# Fitting a nanobody to omh6

Let's begin with a loop tyrosine on the target, around which our nanobody's framework gathers. That target is omh6, O-glycoside alpha-1,2-mannosyltransferase homolog 6 from Schizosaccharomyces pombe.

Here is the target: MYFLILFSSNAELGEVLRTMRSVEDRFNKRFHYPWTFYGMDEFTEYFMSTTSTIASGHCEYGTKGITYTNHLQFILTISYLVHWDLSQVKPLVENNRLYQQRADALAQENLSYVYSPLFHSFQDWVVRSLLYHPQLEYDYVWRIEPGLKLVCEEKKDIFSTFKDSDIVFTNHVCERKHSGIYAMEEAIEEYKILNTQGDFSNIWVYSNNYTYCKYWPFNEILSLKQIRHNQTYTNLINYLLGSGGTYYHRWTESDILSAAFGVLRARANHMESVGFFLNDDVHYCPETIPYTGRCACL

And here is the starting nanobody: EVQLLESGGGEVQPGGSLRLSCAASGFTFSHYYISWYRQAPGKQREWVSTITSGGNTNYAESVKGRFTISRDNAKNTLYLQMSSLRAEDTAVYYCAADTPYFGDLSYRSYDYWGQGTLVTVKP

Structure prediction before any mutation:
């Protein structure tokens, strides 16, 4: 199993080290799970030597930025996207009147990054390429963002506690639906008509006409085994992203993954005892703080 | 308070050059990707170029080979060197903070924009 710090840069080394110290002190010094780092820029020797010194397990460094590893990304894209037409995705921002008109409409809904092809391509890359990356050879991955700190010590092996789960999370987040979310719901209804397998009755953790709740990705454990070997999951992801949904609708990886897990009735568990801060804000504080857990929930 | 202030716009003849600057304050500039966008009168806003926090660059196909983005993290300043300018490059140019690191926080993420600087390439 990997600890995965997605989307780190050399400039964020300070936050990375604080996160690693927290996770190592409160959990991983007992279990020695490996760390895997991905970034848009190549990691410096200083970043790699400093992080590897703190880690109690092996460290791996992936520099899979859109601009640097086109050959490897191309190979993974081809084998993953055998059911997709890449020629229809590549000319996305320039000379694409529909994309530009949709971006302006989404901007009026107060959404960020609606014009950023880097952001849109990155959301797609995480869902369709990173989670299928051959260097991620383990059954589970723990997604940890720079700036995350654990509230309490975790003496038991979290992975052994939730082995039969498809996802494990500490919280979900609820947001107002934007026009892109309604478009995703419509796309899933169309997919349901074309596919009689699966349960499409409730795709979100919770929703009503105006609000939806999804799994919060900044501290979550995913079963790579289930993601990689579930053809229904893969087919649904390819259907949603084949039309360019992260570009035209500003879907995030969390939107896409949460909807897909909902359709699949993924076995989700809440890490009730695993609290965390992100960027010195408390995002989840356990209701019962055990005396032996060395907890600091303020 | 976050501020992004563009400068260096003006009038230029076809084939000419300009250098735009964007001065940033109120956030840790070195942690962010910064982008140039442009909007011609009556047209949609379009992406021009992005530079990552580590200095790697991407360009829209329409400007590749003519524009060069750069940053000076010590001065909290972004630059766009424009050459071989064409009438089609006439637009208001904006700088904006960008980051992929807050994927799910994109609803609440930093969408900071400057006021823009006008570039006019005479026909």
């Amino acid at each position: 199993m990997y600890f995965l710090i997605l989307f780190s840069s050399n400039a964020e080394l300070g936050e990375v080290l604080r996160t690693m110290r927290s996770v190592e002190d409160r959990f991983n010094k007992r279990f020695h799970y490996p760390w895997t780092f991905y970034g848009m820029d190549e990691f410096t020797e200083y970043f790699m030597s400093t992080t590897s010194t703190i880690a109690s397990g092996h460290c791996e460094y992936g520099t899979k930025g859109i601009t640097y590893t086109n050959h490897l990304q191309f190979i993974l894209t081809i084998s993953y996207l055998v059911h997709w037409d890449l020629s229809q995705v590549k000319p996305l921002v320039e000379n694409n009147r529909l994309y530009q008109q949709r971006a302006d409409a989404l901007a009026q809904e107060n959404l960020s990054y609606v014009y950023s092809p880097l952001f849109h391509s990155f959301q797609d890359w995480v869902v369709r390429s990173l989670l299928y990356h051959p260097q991620l050879e383990y059954d589970y991955v723990w997604r940890i963002e720079p700036g995350l700190k654990l509230v309490c010590e975790e003496k038991k092996d979290i992975f052994s506690t939730f082995k039969d789960s498809d996802i494990v999370f500490t919280n979900h987040v609820c947001e107002r639906k934007h026009s892109g979310i309604y478009a995703m719901e419509e796309a899933i209804e169309e997919y349901k008509i074309l596919n009689t397998q699966g349960d499409f009755s409730n795709i979100w953790v919770y929703s009503n006409n105006y609000t939806y709740c999804k799994y919060w990705p900044f501290n979550e454990i995913l079963s790579l085994k289930q993601i990689r070997h579930n053809q229904t999951y893969t087919n649904l992801i390819n259907y949603l992203l084949g039309s360019g949904g992260t570009y035209y609708h500003r879907w995030t990886e969390s939107d896409i993954l949460s909807a897909a897990f909902g359709v699949l009735r993924a076995r989700a568990n809440h890490m009730e005892s695993v609290g965390f801060f992100l960027n010195d804000d408390v995002h989840y504080c356990p209701e019962t703080i055990p005396y032996t857990g060395r907890c600091a929930c303020l | 308070e976050v501020q992004l202030l563009e400068s260096g716009g003006g009038e230029v003849q076809p084939g000419g050059s300009l250098r735009l600057s964007c001065a940033a304050s109120g956030f840790t500039f070195s942690h962010y990707y910064i982008s140039w966008y442009r909007q011609a009168p009556g047209k949609q806003r379009e992406w021009v170029s992005t530079i990552t926090s580590g200095g790697n660059t991407n360009y829209a196909e329409s400007v590749k080979g003519r524009f060069t983005i750069s940053r000076d993290n010590a001065k909290n300043t972004l630059y766009l060197q424009m050459s071989s300018l064409r009438a089609e490059d006439t637009a208001v140019y904006y700088c904006a903070a960008d980051t992929p690191y807050f994927g799910d926080l994109s609803y609440r993420s930093y969408d900071y924009w400057g006021q823009g600087t006008l570039v006019t390439v005479k026909p």

Numbering runs sequentially along each chain. Every structure and outcome we discuss is a computed prediction, with no laboratory measurement behind it.

Our tyrosine is target Y115, met by binder Y37, R45 and W113. Elsewhere, the binder's CDR2 loop hydrogen-bonds to target D41, and CDR3 reaches target F218. Each trial starts from the best design so far.

## Trial 1: D104Y and S109G

With D104Y and S109G in CDR3, predicted binding is essentially unchanged. Binder D104 forms a salt bridge with target K214 and hydrogen-bonds to T252 and S254. In a shifted pose, tyrosine instead lies against target W216, F218, L278 and V282, perhaps an even trade of polar for hydrophobic contact. G109 preserves a backbone bond to target S112. We keep the starting design.

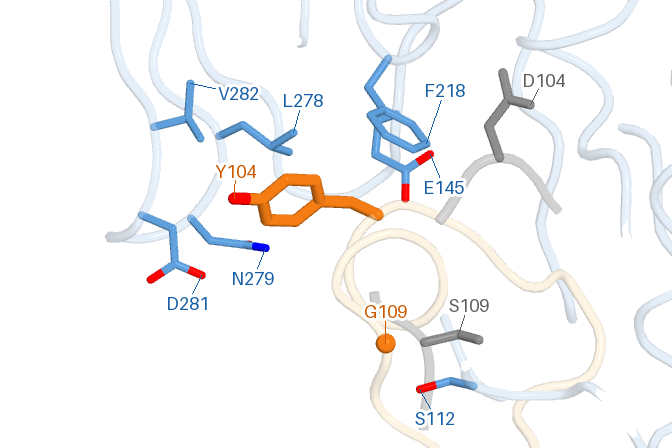
D104Y and S109G, with old side chains gray, new ones orange, and target residues including S112, F218 and L278 blue. Each close-up shows one of several predicted models, with close polar atoms joined by dashes; the text follows the consensus of the predictions, so the two can differ.

## Trial 2: H31R and D104E

H31R in CDR1 and D104E together reduce predicted binding. Binder H31 originally touches target A11 and hydrogen-bonds to its backbone. The variant cannot be placed reliably, so we have no new contacts to explain the loss, and we drop both replacements.

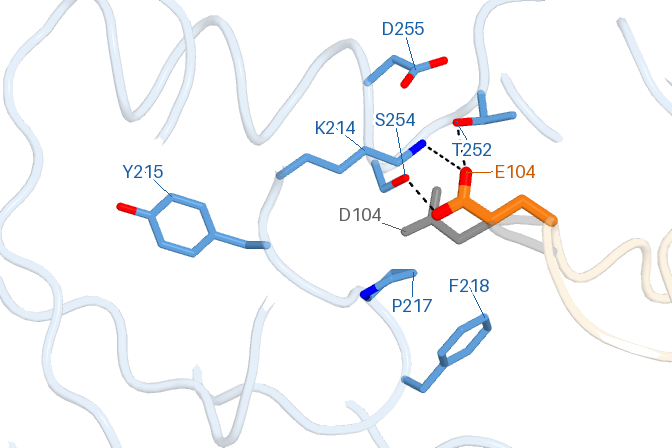
D104E, shown with target K214, F218 and S254.

## Trial 3: T50Y and D104E

Pairing T50Y in CDR2 with D104E leaves predicted binding about level. The pose shifts, and Y50 reaches target L86 and S87, where threonine only grazes L118. E104 retains the bridge to target K214 but approaches acidic E175 and E253, which may offset any gain. Glutamate's acceptability here casts some suspicion on H31R in trial 2. Neither replacement stays.

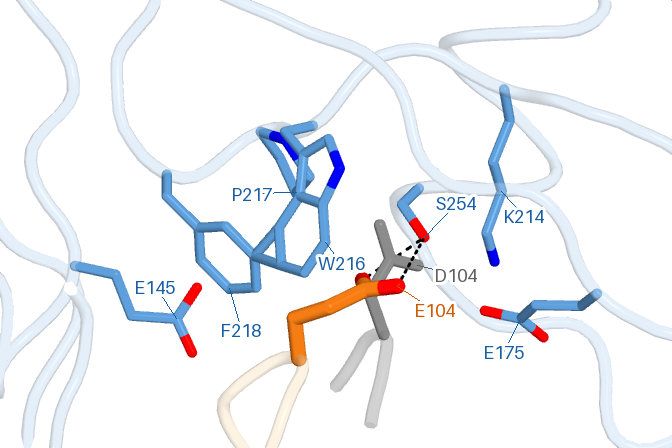
D104E among target E145, E175, K214 and F218.

## Trial 4: H31S, N56S, A97R, D104Y and L105K

Now take H31S, N56S, A97R, D104Y and L105K: predicted binding is greatly improved. In a shifted pose, Y104 meets the same hydrophobic patch as in trial 1 and hydrogen-bonds to target D281. Where binder L105 merely brushes target F218, lysine forms salt bridges with target E12 and E15.

Meanwhile, S31 lets go of target A11, S56 still bonds to target D41, and R97, like alanine, hardly reaches target Y113. The new charge pairing is a plausible contributor, but no replacement is isolated. We carry all five forward.

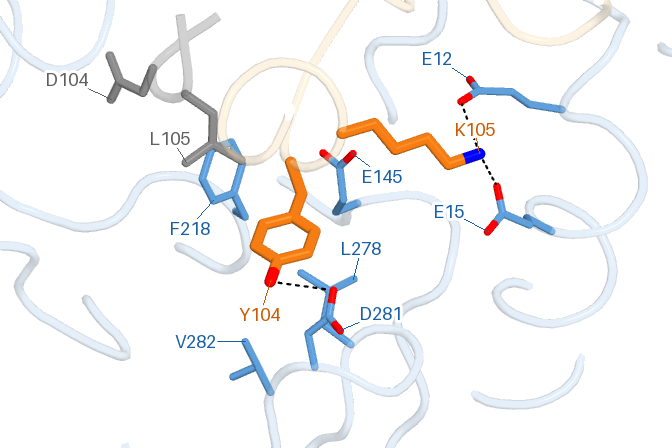
D104Y and L105K with target E12, E15, F218 and D281.

## Trial 5: S56N, Y110S and D111E

Predicted binding holds steady with S56N, Y110S and D111E. Binder position 56 switches its hydrogen bond from target D41 to H83. In CDR3, position 110 stays peripheral, and E111 repeats aspartate's contacts with target S112 and Y113, as a similar acid might. We adopt none of them.

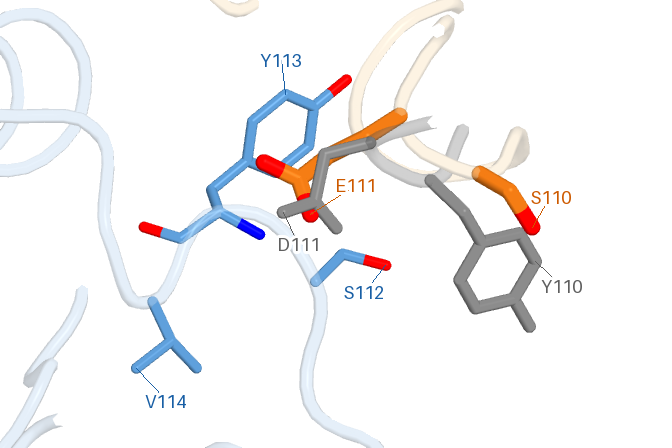
D111E and Y110S beside target S112, Y113 and V114.

## Trial 6: N58V

Alone, N58V in CDR2 makes no real difference to predicted binding. Asparagine skims target W84 and D85, while valine settles against H83 and L118 as the pose moves. Binder Y33 loses target L118, however, so hydrophobic contact may simply be redistributed. N58 stays.

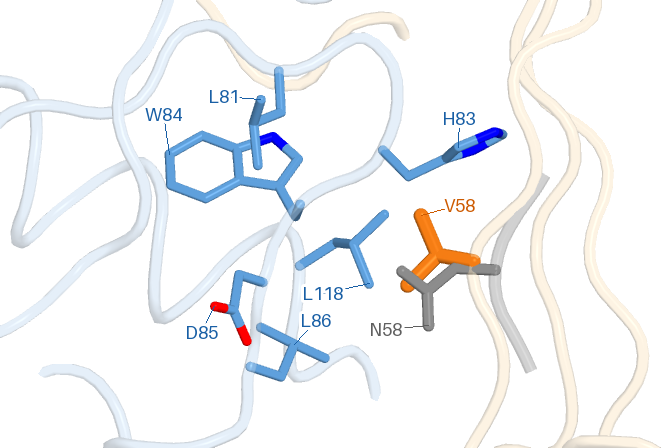
N58V with target H83, W84, D85 and L118.

## Trial 7: S31H, S109G and Y110S

Combining S31H, S109G and Y110S improves predicted binding. The restored histidine regains target A11. G109 gives up serine's hydrogen bond to target Y113, and position 110 remains marginal. Elsewhere, binder Y59 gains a backbone bond to target K90, and binder Y101 meets target E12. The recovered CDR1 contact may help, though we cannot divide the credit. All three join the best design so far.

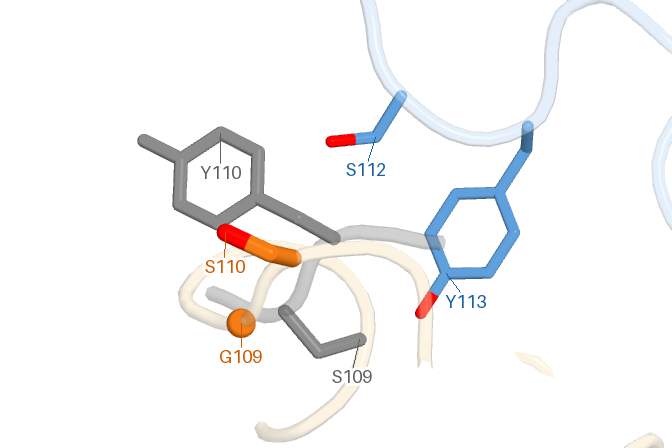
S109G and Y110S next to target S112 and Y113.

## Trial 8: I34M, S56D and A96V

After I34M, S56D and A96V, predicted binding is much the same. Binder positions 34 in CDR1 and 96 in CDR3 make no lasting target contact before or after. D56 puts a negative charge near target D41, normally unfavorable, yet the combination shows no clear cost. We set it aside.

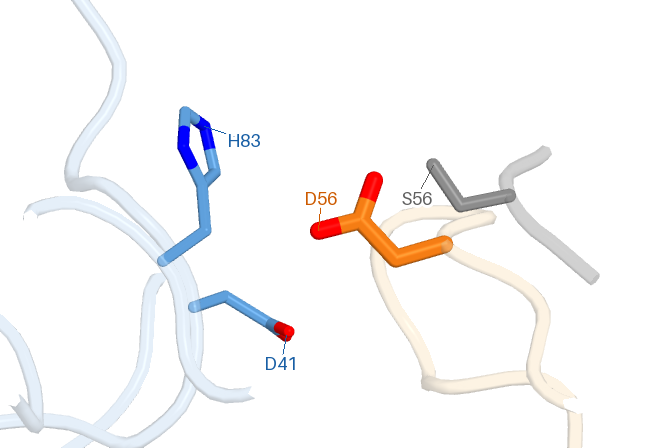
S56D with target D41 and H83.

## Trial 9: T50V, S56N and T99V

T50V, S56N and T99V leave predicted binding effectively unchanged. These binder positions go from little contact to real engagement: V50 with target L118, N56 with target D41 and W84, and V99 with target Y113 and F119. But binder Y59 and E61 lose their bonds to target K90, possibly cancelling the gain. Nothing is carried forward.

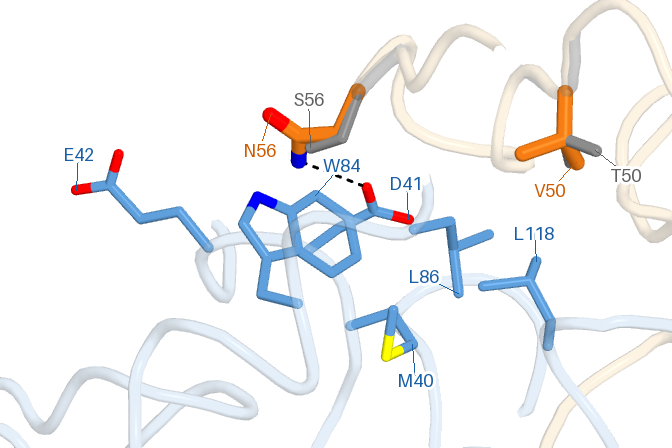
S56N and T50V with target D41, W84 and L118.

## Trial 10: N58P and Y104M

We see similar predicted binding with N58P and Y104M. Proline rests on target W84, replacing a faint contact with L86. Methionine keeps tyrosine's contacts with target E145, W216, F218 and L278, but loses D281 and V282. This suggests that a flexible hydrophobic chain can also serve here. We retain N58 and Y104.

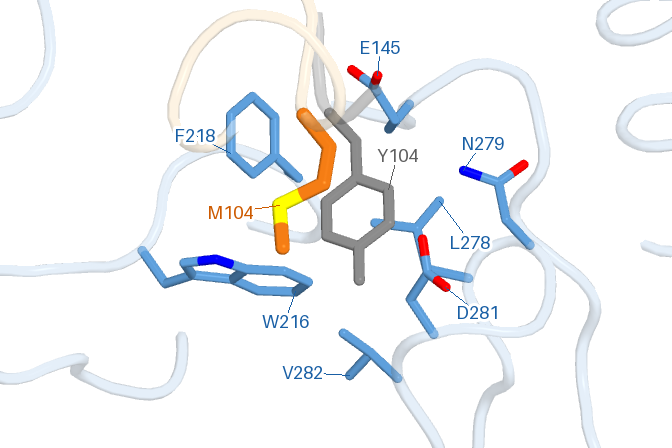
Y104M among target E145, W216, F218 and L278.

## Trial 11: S56N and Y107H

With S56N and Y107H, predicted binding is reduced. N56 gains a hydrogen bond to target D41. In CDR3, histidine keeps tyrosine's contact with target F218 but loses its hydrogen bond to E175. Since S56N is tolerated in trials 5 and 9, the smaller ring is the likelier cause. We discard the pair.

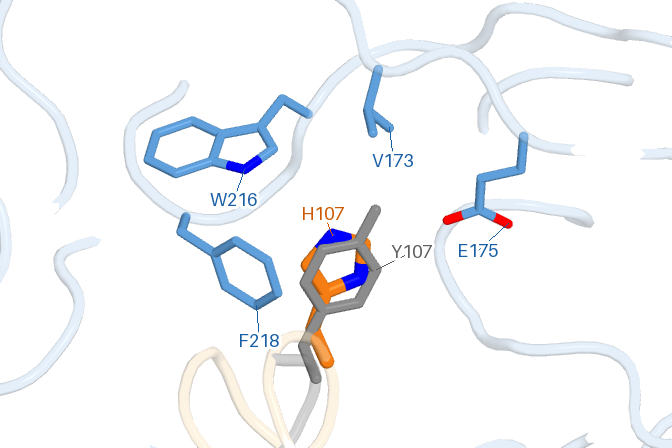
Y107H with target V173, E175, W216 and F218.

## Trial 12: T50V, S56N and Y107W

With T50V, S56N and Y107W, predicted binding is improved. V50 again picks up target L118, and N56 bonds to target D41. Tryptophan also lacks tyrosine's bond to target E175, but its broad ring extends beyond F218 to V173 and W216. The other two replacements bring no net gain in trial 9, which points toward this wider hydrophobic contact without isolating it. We keep all three.

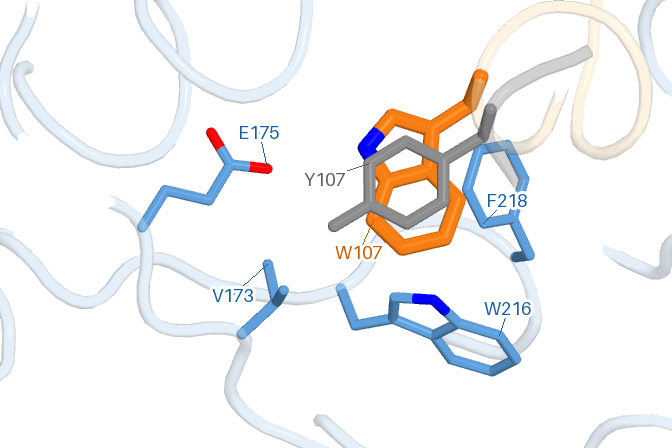
Y107W with target V173, E175, W216 and F218.

## Trial 13: W107F and D111Y

Introducing W107F and D111Y reduces predicted binding. As the pose shifts, phenylalanine keeps target F218 but exchanges V173 and W216 for F119 and T252. Y111 still touches target Y113, yet loses aspartate's hydrogen bond to that backbone and its contact with target S112. Either replacement could be responsible, and neither stays.

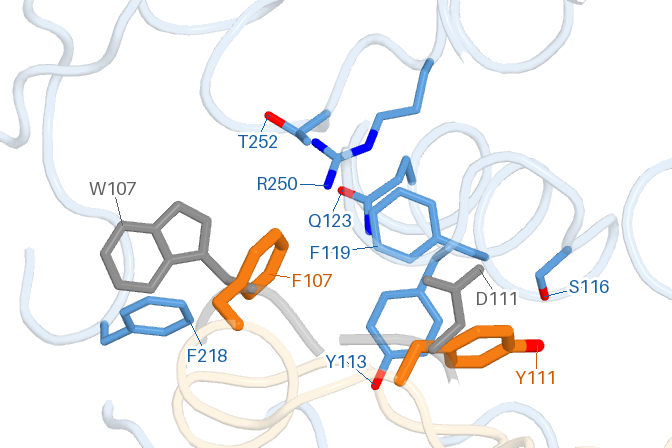
W107F and D111Y with target Y113, F119, F218 and T252.

## Trial 14: A96T and W107Y

For A96T with W107Y, the result is reduced predicted binding. Binder position 96 has no stable target contact either way. Y107 hydrogen-bonds to target E175 and K214 but gives up V173 and W216. Those polar bonds seem not to repay tryptophan's lost coverage, although an indirect effect of A96T remains possible. We keep A96 and W107.

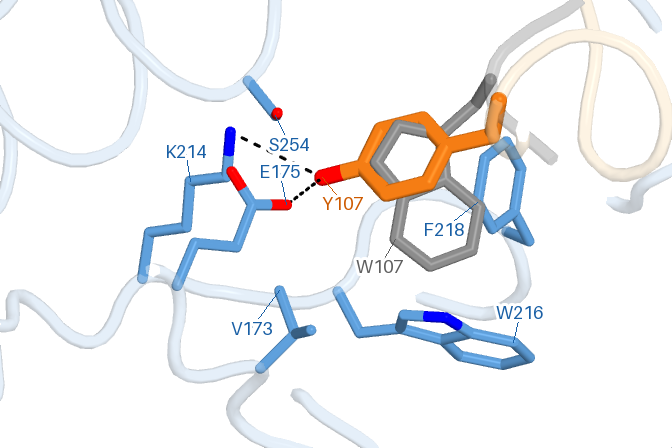
W107Y with target V173, E175, K214, W216 and F218.

## The replacements together

The overall best design comes from trial 12, with predicted binding greatly improved over the start. It carries T50V, A97R, D104Y, L105K, Y107W, S109G and Y110S, while H31 and N56 are back as they began.

Here is its sequence: EVQLLESGGGEVQPGGSLRLSCAASGFTFSHYYISWYRQAPGKQREWVSVITSGGNTNYAESVKGRFTISRDNAKNTLYLQMSSLRAEDTAVYYCARDTPYFGYKSWRGSDYWGQGTLVTVKP

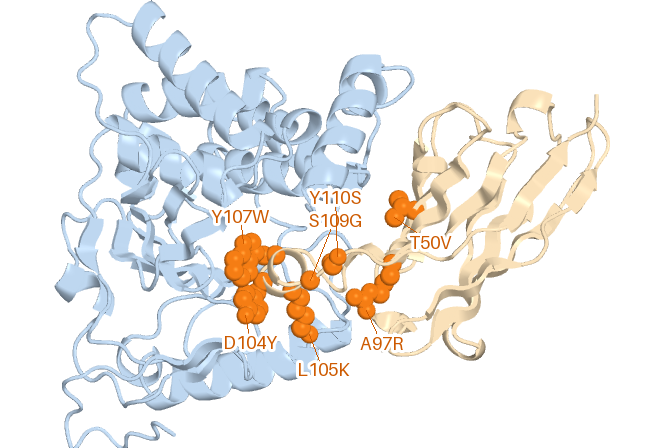
The whole final complex, with the target pale blue, the binder pale orange, and side chains that differ from the start as orange spheres.

So what does omh6 want? In CDR3, the predictions favor large hydrophobic side chains against target W216 and F218: tryptophan at binder 107 and tyrosine at 104, where methionine also seems tolerated. Around them they favor complementary charge, with binder K105 meeting target E12 and binder R108 meeting target D281. Binder Y101 and F102, never varied, add aromatic contact, and D111 bonds to the backbone of target Y113.

Outside CDR3, the favored design places histidine at 31 against target A11, valine at 50 against target L118, and small polar residues at 52 and 56 beside target D41. The framework still gathers around target Y115.

The predictions argue against smaller rings at binder 107 and, less certainly, arginine at 31 or tyrosine at 111, though each is tested only alongside another replacement. Overall, they favor broad hydrophobic coverage from CDR3 with the surrounding salt bridges and backbone hydrogen bonds intact.